Target: bacterial shikimate kinase.

Target sequence: MRGTWSMSVPSDGRNVVLTGFMGTGKSTVGKLLARRLGYRFSDLDALIVERAGISINEIFERYGEQRFRELETEAIRSLGGVSGRVVATGGGAVIAPRNRVLLREAGLVVNLTASLEVILSRLKGDRERPLLKSNNTPEALAALMTARENAYADADLRIDTAGKSVEDVVTEIATFVREHQ

Starting binder: SEEDEKEVQALFDALEAWVKKGDEEKLKETIKKTKSERVKNKATIAYKMYKNSGGKQPEEAFVIIADALD

Structure prediction before any mutation:
């Protein structure tokens, strides 16, 4: 399915899994990448809800956080039975080593990175937030980023999004995906 | 979107009220009123994890909510 005269796109291509801290554009990049590849875009939390048949609130209320993490792992495992998806993950999904193994089995894992300064800017938005100024928030965020570094580095490709347009990032990922089918 | 950004800012305001003044109910009510499913999902996770931690590391809760705009 190459091209100019085809109405369809192959749905059998390897899945792409996007990981990263907030501020890296996982969903924005993921939606555009899916369009570029002819893939479906999925958010992992939405997939958890879909598979469980109950809301995230009900999962926590009825069964607790541990069960939510088990359902997260089962949603990741289910990706092994499908193809042609771009999946954006929540920041906590990569913490468990088993989840990282399953994500790599499900498709190509692409980690997006951004600087602490970008992350702080996103949290602040267009107004001052006294909590973000009056606490050791930059230090706490840096510590969180450091705590996640080994999990995020466990990827097939890492892209620093700094100084790149969304289109540049999507093109870089799409090139990698085509080369590693 | 502009609407998702407004909803996230309202959730940030509510989370700040809990962190600074102990007003947990404001965040619960704000989550209930949130229309975007993506924003509501992230805010619910942030709320439950922050509550379960005993009010530790509010920065992670802000980060989880902000992920809805990512």
């Amino acid at each position: 399915m190459r091209g100019t005269w085809s109405m369809s796109v192959p749905s059998d291509g390897r899945n792409v899994v996007l990981t990263g801290f907030m501020g890296t554009g996982k969903s924005t990049v993921g939606k555009l990448l899916a369009r570029r590849l002819g893939y479906r875009f999925s958010d992992l939390d939405a997939l958890i809800v879909e598979r469980a048949g109950i809301s995230i609130n009900e999962i926590f209320e009825r069964y607790g956080e541990q069960r939510f993490r088990e359902l997260e792992t089962e949603a990741i495992r289910s990706l092994g039975g499908v193809s042609g998806r771009v999946v954006a993950t929540g920041g906590g999904a990569v913490i468990a080593p088993r989840n990282r193994v399953l994500l790599r089995e499900a498709g190509l894992v692409v980690n997006l990175t951004a600087s602490l300064e970008v992350i702080l800017s996103r949290l602040k938005g267009d107004r001052e937030r006294p909590l973000l100024k009056s606490n050791n928030t930059p230090e706490a965020l840096a510590a969180l980023m450091t705590a996640r570094e080994n999990a995020y580095a466990d990827a097939d490709l890492r892209i620093d999004t700094a100084g790149k347009s969304v289109e540049d990032v999507v093109t870089e990922i799409a090139t990698f995906v085509r080369e590693h089918q | 979107s502009e609407e998702d950004e407004k909803e996230v800012q309202a959730l940030f305001d509510a989370l700040e009220a809990w962190v600074k003044k102990g007003d947990e109910e404001k965040l619960k009510e704000t989550i209930k009123k949130t229309k975007s499913e993506r924003v509501k999902n992230k805010a619910t996770i942030a709320y439950k994890m922050y509550k379960n931690s005993g009010g530790k590391q509010p920065e992670e809760a802000f980060v989880i909510i902000a992920d809805a705009l990512d």

All structures and affinities here were predicted by modeling, not measured.

## Design 1

The starting binder, the initial working design, received p.Ile45Trp and p.Asp67Glu. Its Ile45, in helix 3, had rested against target Ile56 and Phe68, while Asp67, in helix 4, touched target Met22 and paired with Lys26. Predicted affinity was much lower. The tryptophan traded target Ile56 for Phe60 and Arg69, and the glutamate lost the salt bridge, suggesting that one or both were too large.

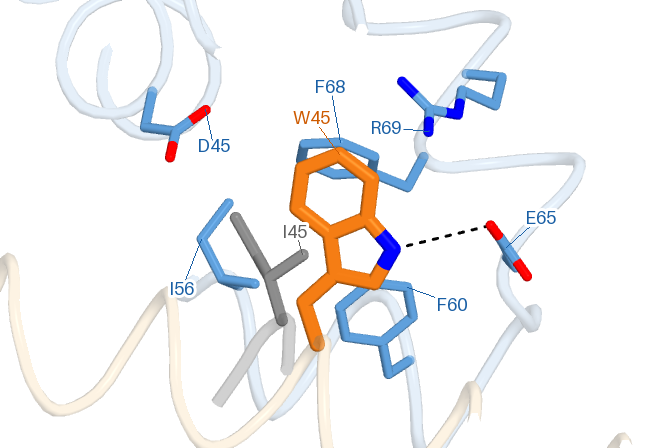
The p.Ile45Trp change (old side chain gray, new orange) beside target Ile56, Phe60 and Phe68 (blue). In every panel, a dashed line is a polar contact in that particular model; some don't hold up in repeat predictions, and the text doesn't count them.

## Design 2

This design combined p.Glu16Asp and p.Ile45Lys. Binder Glu16, in helix 1, had formed a salt bridge with target Arg129 and a hydrogen bond to the Leu131 backbone; the isoleucine had covered target Ile56 and Phe68. The pair gave far lower predicted affinity. The binder could not be placed reliably, so contacts offered no explanation, although burying a charge against hydrophobic residues is usually costly.

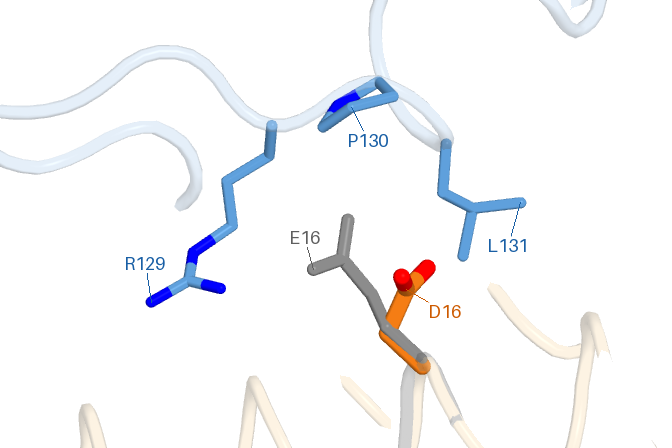
The p.Glu16Asp change, overlaid on the earlier pose, near target Arg129, Pro130 and Leu131.

## Design 3

Here p.Ile45Met altered the contact with target Ile56 and Phe68, and p.Glu59Tyr replaced a helix 4 residue touching target Thr137, Ala140 and Leu141. Predicted affinity came out lower. The tyrosine preserved a hydrogen bond to target Thr137 but exchanged Leu141 for Leu132. The methionine left target Ile56 for Phe60, hinting that branched isoleucine fitted better.

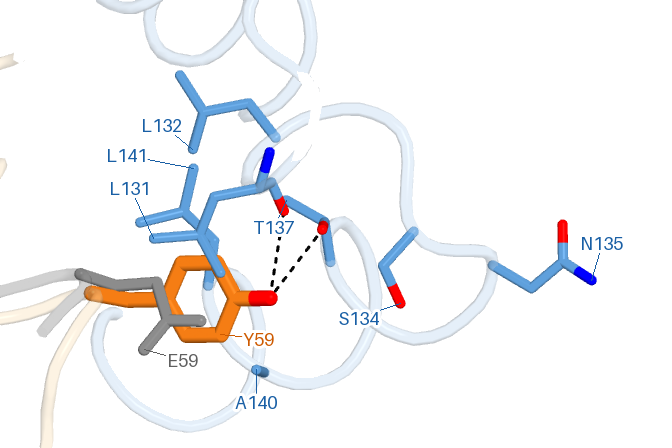
The p.Glu59Tyr change with target Leu132, Thr137, Ala140 and Leu141.

## Design 4

Two glutamates were shortened by p.Glu16Asp and p.Glu59Asp. The first had reached target Arg129 and Leu131, the second Thr137, Ala140 and Leu141. Predicted affinity stayed about the same. Binder Asp16 only grazed the target, and Asp59 retained just target Ala140, so the lost contacts probably contributed little.

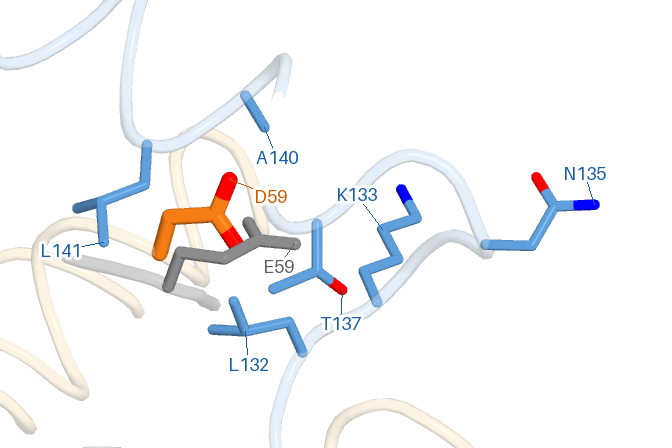
The p.Glu59Asp change near target Thr137, Ala140 and Leu141.

## Design 5

The changes p.Glu16Arg and p.Glu60Asp replaced the salt-bridge partners of target Arg129 and Arg148, respectively. There was little difference in predicted affinity. The new arginine sat near the like charge of target Arg129 but hydrogen-bonded to the Pro130 backbone, perhaps compensating. The aspartate touched target Leu144 without bridging to Arg148. Neither bridge appeared essential.

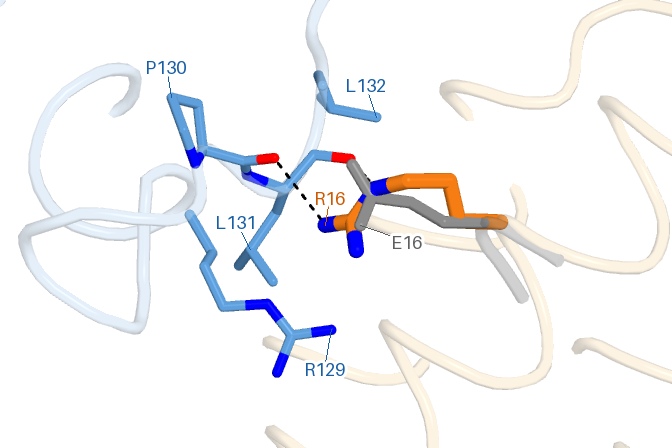
The p.Glu16Arg change beside target Arg129, Pro130 and Leu131.

## Design 6

Helix 3 took p.Arg38Glu and p.Ile45Trp. The arginine had hydrogen-bonded to target Ser27 and paired with Asp43, and the isoleucine had met target Ile56 and Phe68. Predicted affinity was far lower, and no dependable pose emerged. Repulsion from target Asp43 and crowding by tryptophan were plausible but unconfirmed causes.

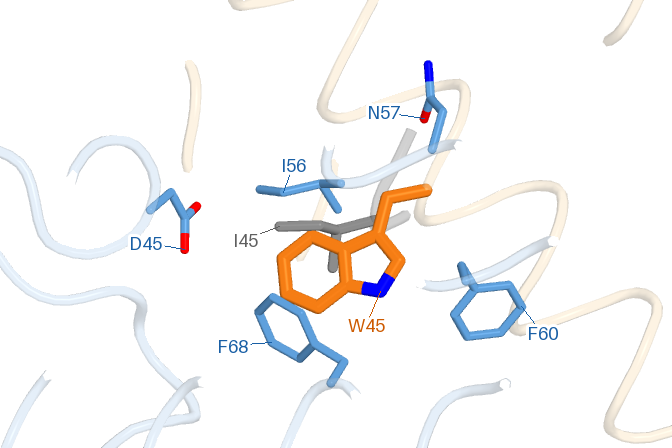
The p.Ile45Trp change with target Asp45, Ile56, Phe60 and Phe68.

## Design 7

With p.Arg38Val came p.Lys48Arg. Binder Arg38 had engaged target Ser27 and Asp43, while the lysine lay against target Phe60 and paired with Glu61. Predicted affinity was essentially unchanged. The valine made no lasting contact; the new arginine kept the lysine's partners and added a hydrogen bond to target Asn57. Either binder Arg38 was dispensable or that bond offset its loss.

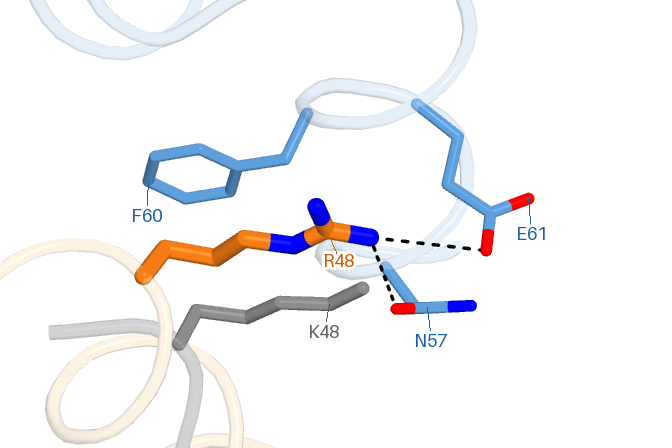
The p.Lys48Arg change near target Asn57, Phe60 and Glu61.

## Design 8

In helix 1, p.Asp13Glu accompanied p.Glu16Asp. The original aspartate had bridged target Arg127 and Arg129, and the glutamate had contacted target Arg129 and Leu131. Predicted affinity held roughly level. Neither replacement kept those contacts, suggesting that these salt bridges added little, as is common when water competes for the charges.

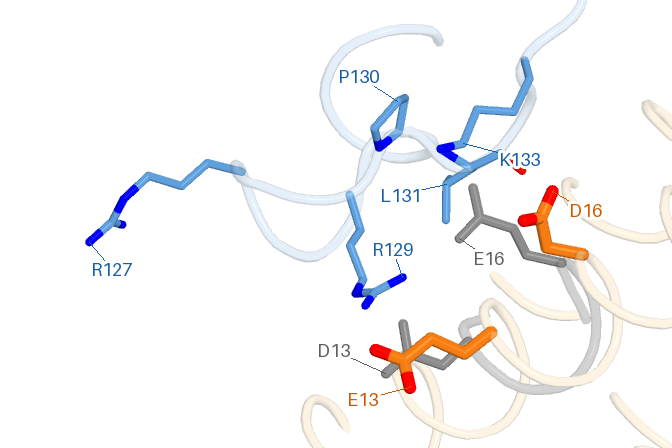
The p.Asp13Glu and p.Glu16Asp changes with target Arg127, Arg129 and Leu131.

## Design 9

Helix 4 received p.Glu59Leu, at the contact with target Thr137, Ala140 and Leu141, and p.Asp67Trp, at the contact with target Met22 and Lys26. The result was lower predicted affinity. The leucine met target Ala140, Leu141 and Leu144, and the tryptophan met Phe21, Met22 and Gly91. As in design 1, the bridge to target Lys26 disappeared, a possible shared cause.

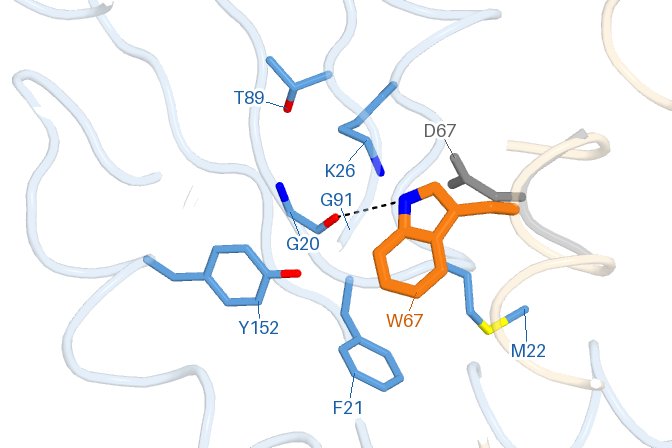
The p.Asp67Trp change among target Phe21, Met22, Lys26 and Gly91.

## Design 10

This design paired p.Gln9Ile with p.Val63Ser. The glutamine, in helix 1, had hydrogen-bonded to target Arg129; the valine, in helix 4, had nestled among target Phe21, Met22 and Leu123. Much lower predicted affinity followed. The isoleucine lay against target Arg129, which lost its bridge to binder Glu16, and the serine kept only target Met22. A hydroxyl probably suited this hydrophobic pocket poorly, though either change could have contributed.

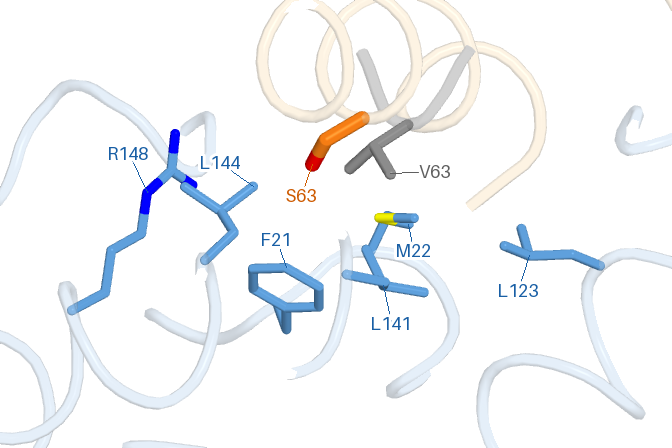
The p.Val63Ser change beside target Phe21, Met22 and Leu123.

## Design 11

The changes were p.Lys48Thr, where lysine had met target Phe60 and Glu61, and p.Val63Met, where valine had touched target Phe21, Met22 and Leu123. Predicted affinity was lower. The threonine kept only target Phe60, while the methionine additionally reached Leu141 and Leu144. Crowding or the lost salt bridge may have outweighed the extra contacts.

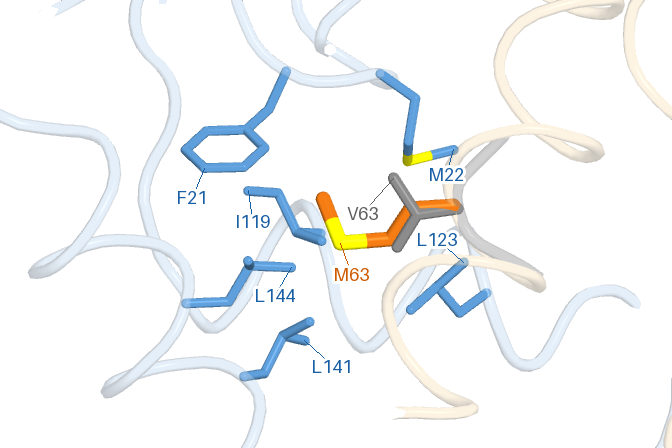
The p.Val63Met change with target Phe21, Met22, Leu123, Leu141 and Leu144.

## Design 12

Here p.Gln9Glu replaced a hydrogen-bond partner of target Arg129, and p.Lys48Tyr replaced the lysine touching target Phe60 and Glu61. Predicted affinity was higher, and both changes entered the working design. The glutamate formed salt bridges with target Arg127 and Arg129; the tyrosine stayed against target Phe60 without bridging to Glu61. Better charge matching, aromatic packing or both could have explained the gain.

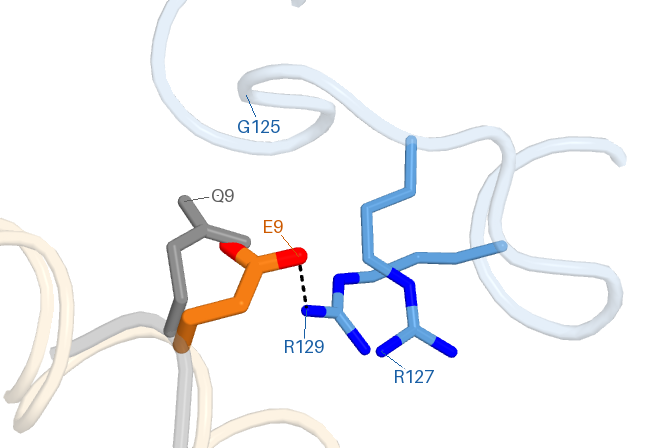
The p.Gln9Glu change near target Gly125, Arg127 and Arg129.

## Design 13

The updated working design took p.Tyr48Trp and p.Val63Ala. The tyrosine had touched target Phe60, and the valine Phe21, Met22 and Leu123. Predicted affinity hardly moved. The tryptophan added contact with target Glu61 and a hydrogen bond to Asn57, while the alanine retained only Met22. Those gains may have balanced the loss, or a small nonpolar residue may have been easier to bury than serine.

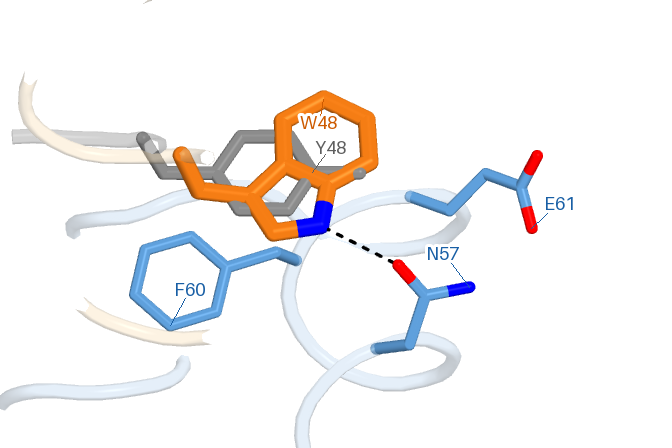
The p.Tyr48Trp change beside target Asn57, Phe60 and Glu61.

## Design 14

In this design, p.Phe12Ser removed a ring lying against target Leu123 and Arg129, and p.Leu69Lys replaced a helix 4 residue with no persistent partner. Predicted affinity remained similar. The serine merely brushed target Arg129. The lysine hydrogen-bonded to the backbone of target Arg122 but approached its positive charge, so gains and losses may have canceled.

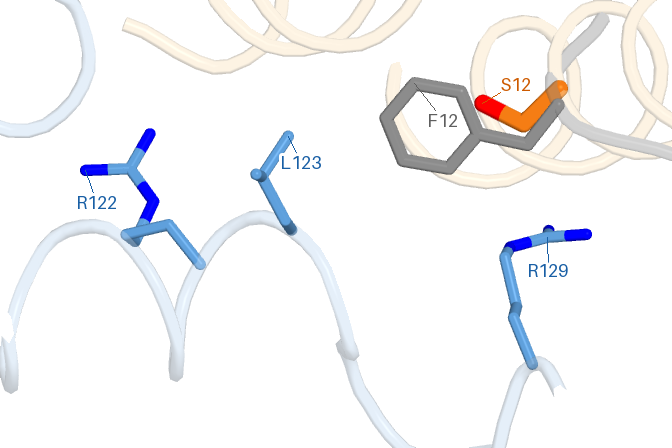
The p.Phe12Ser change with target Arg122, Leu123 and Arg129.

## Design 15

The changes p.Met49Phe, in helix 3, and p.Ile64Arg, in helix 4, affected residues that had not consistently touched the target. Together they gave higher predicted affinity and joined the working design. The phenylalanine settled against target Phe60, Glu65, Phe68 and Arg69, whereas the arginine sat near the like charge of target Arg148. The new aromatic packing seemed the likelier cause, but neither change was tested alone.

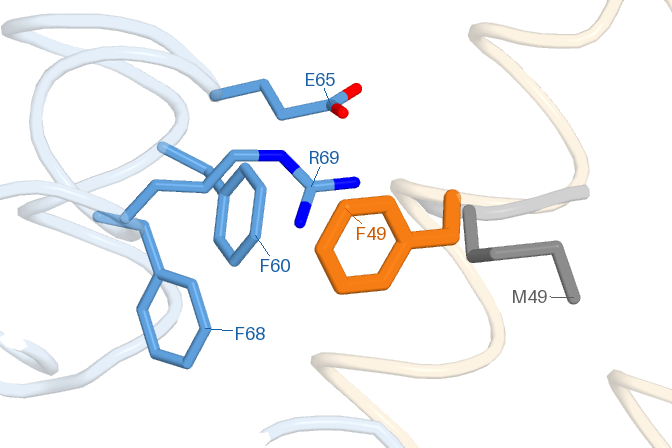
The p.Met49Phe change among target Phe60, Glu65, Phe68 and Arg69.

## Design 16

This design joined p.Glu16Asp to p.Ala66Lys. The glutamate had contacted target Arg129 and Leu131, and the alanine, in helix 4, target Met22. Predicted affinity was about the same, and neither change was kept. The aspartate lost its contacts, again suggesting a tolerant position. The lysine added target Leu123 and a hydrogen bond to the Arg122 backbone, without evident net benefit.

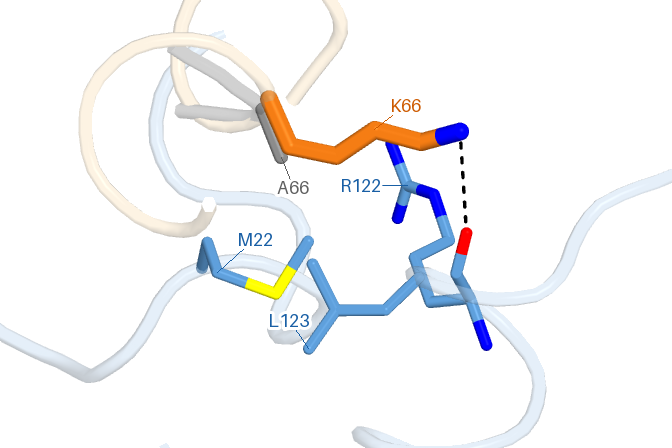
The p.Ala66Lys change near target Met22, Arg122 and Leu123.

## Final design

The best overall was design 15: SEEDEKEVEALFDALEAWVKKGDEEKLKETIKKTKSERVKNKATIAYYFYKNSGGKQPEEAFVRIADALD

It carried p.Gln9Glu, p.Lys48Tyr, p.Met49Phe and p.Ile64Arg, with a confidently modeled interface and much higher predicted affinity than the start.

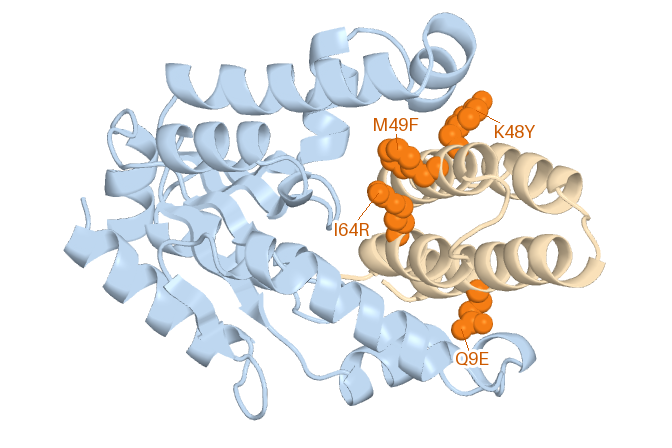
The final complex, with the target pale blue, the binder pale orange and the changed side chains as orange spheres.

## What the predictions favored

The predictions favored hydrophobic side chains of suitable size in two places. On binder helix 3, Ile45 and aromatic residues at 48 and 49 covered target Ile56, Phe60 and Phe68. On helix 4, a small nonpolar residue at 63 suited target Phe21, Met22 and Leu123.

Favored designs also placed acids near the target's positive charges: binder Glu9 by target Arg127 and Arg129, and binder Asp67 by target Lys26. Binder Asp70 hydrogen-bonded to the target backbone from Gly23 to Lys26, but was never varied. Binder positions 12, 13, 16, 59 and 60 tolerated some lost contacts.

Because changes came in pairs, the warnings remained inferences. The predictions argued against replacing binder Ile45 or Asp67, putting a polar or long side chain at 63, or placing an acid at 38 opposite target Asp43.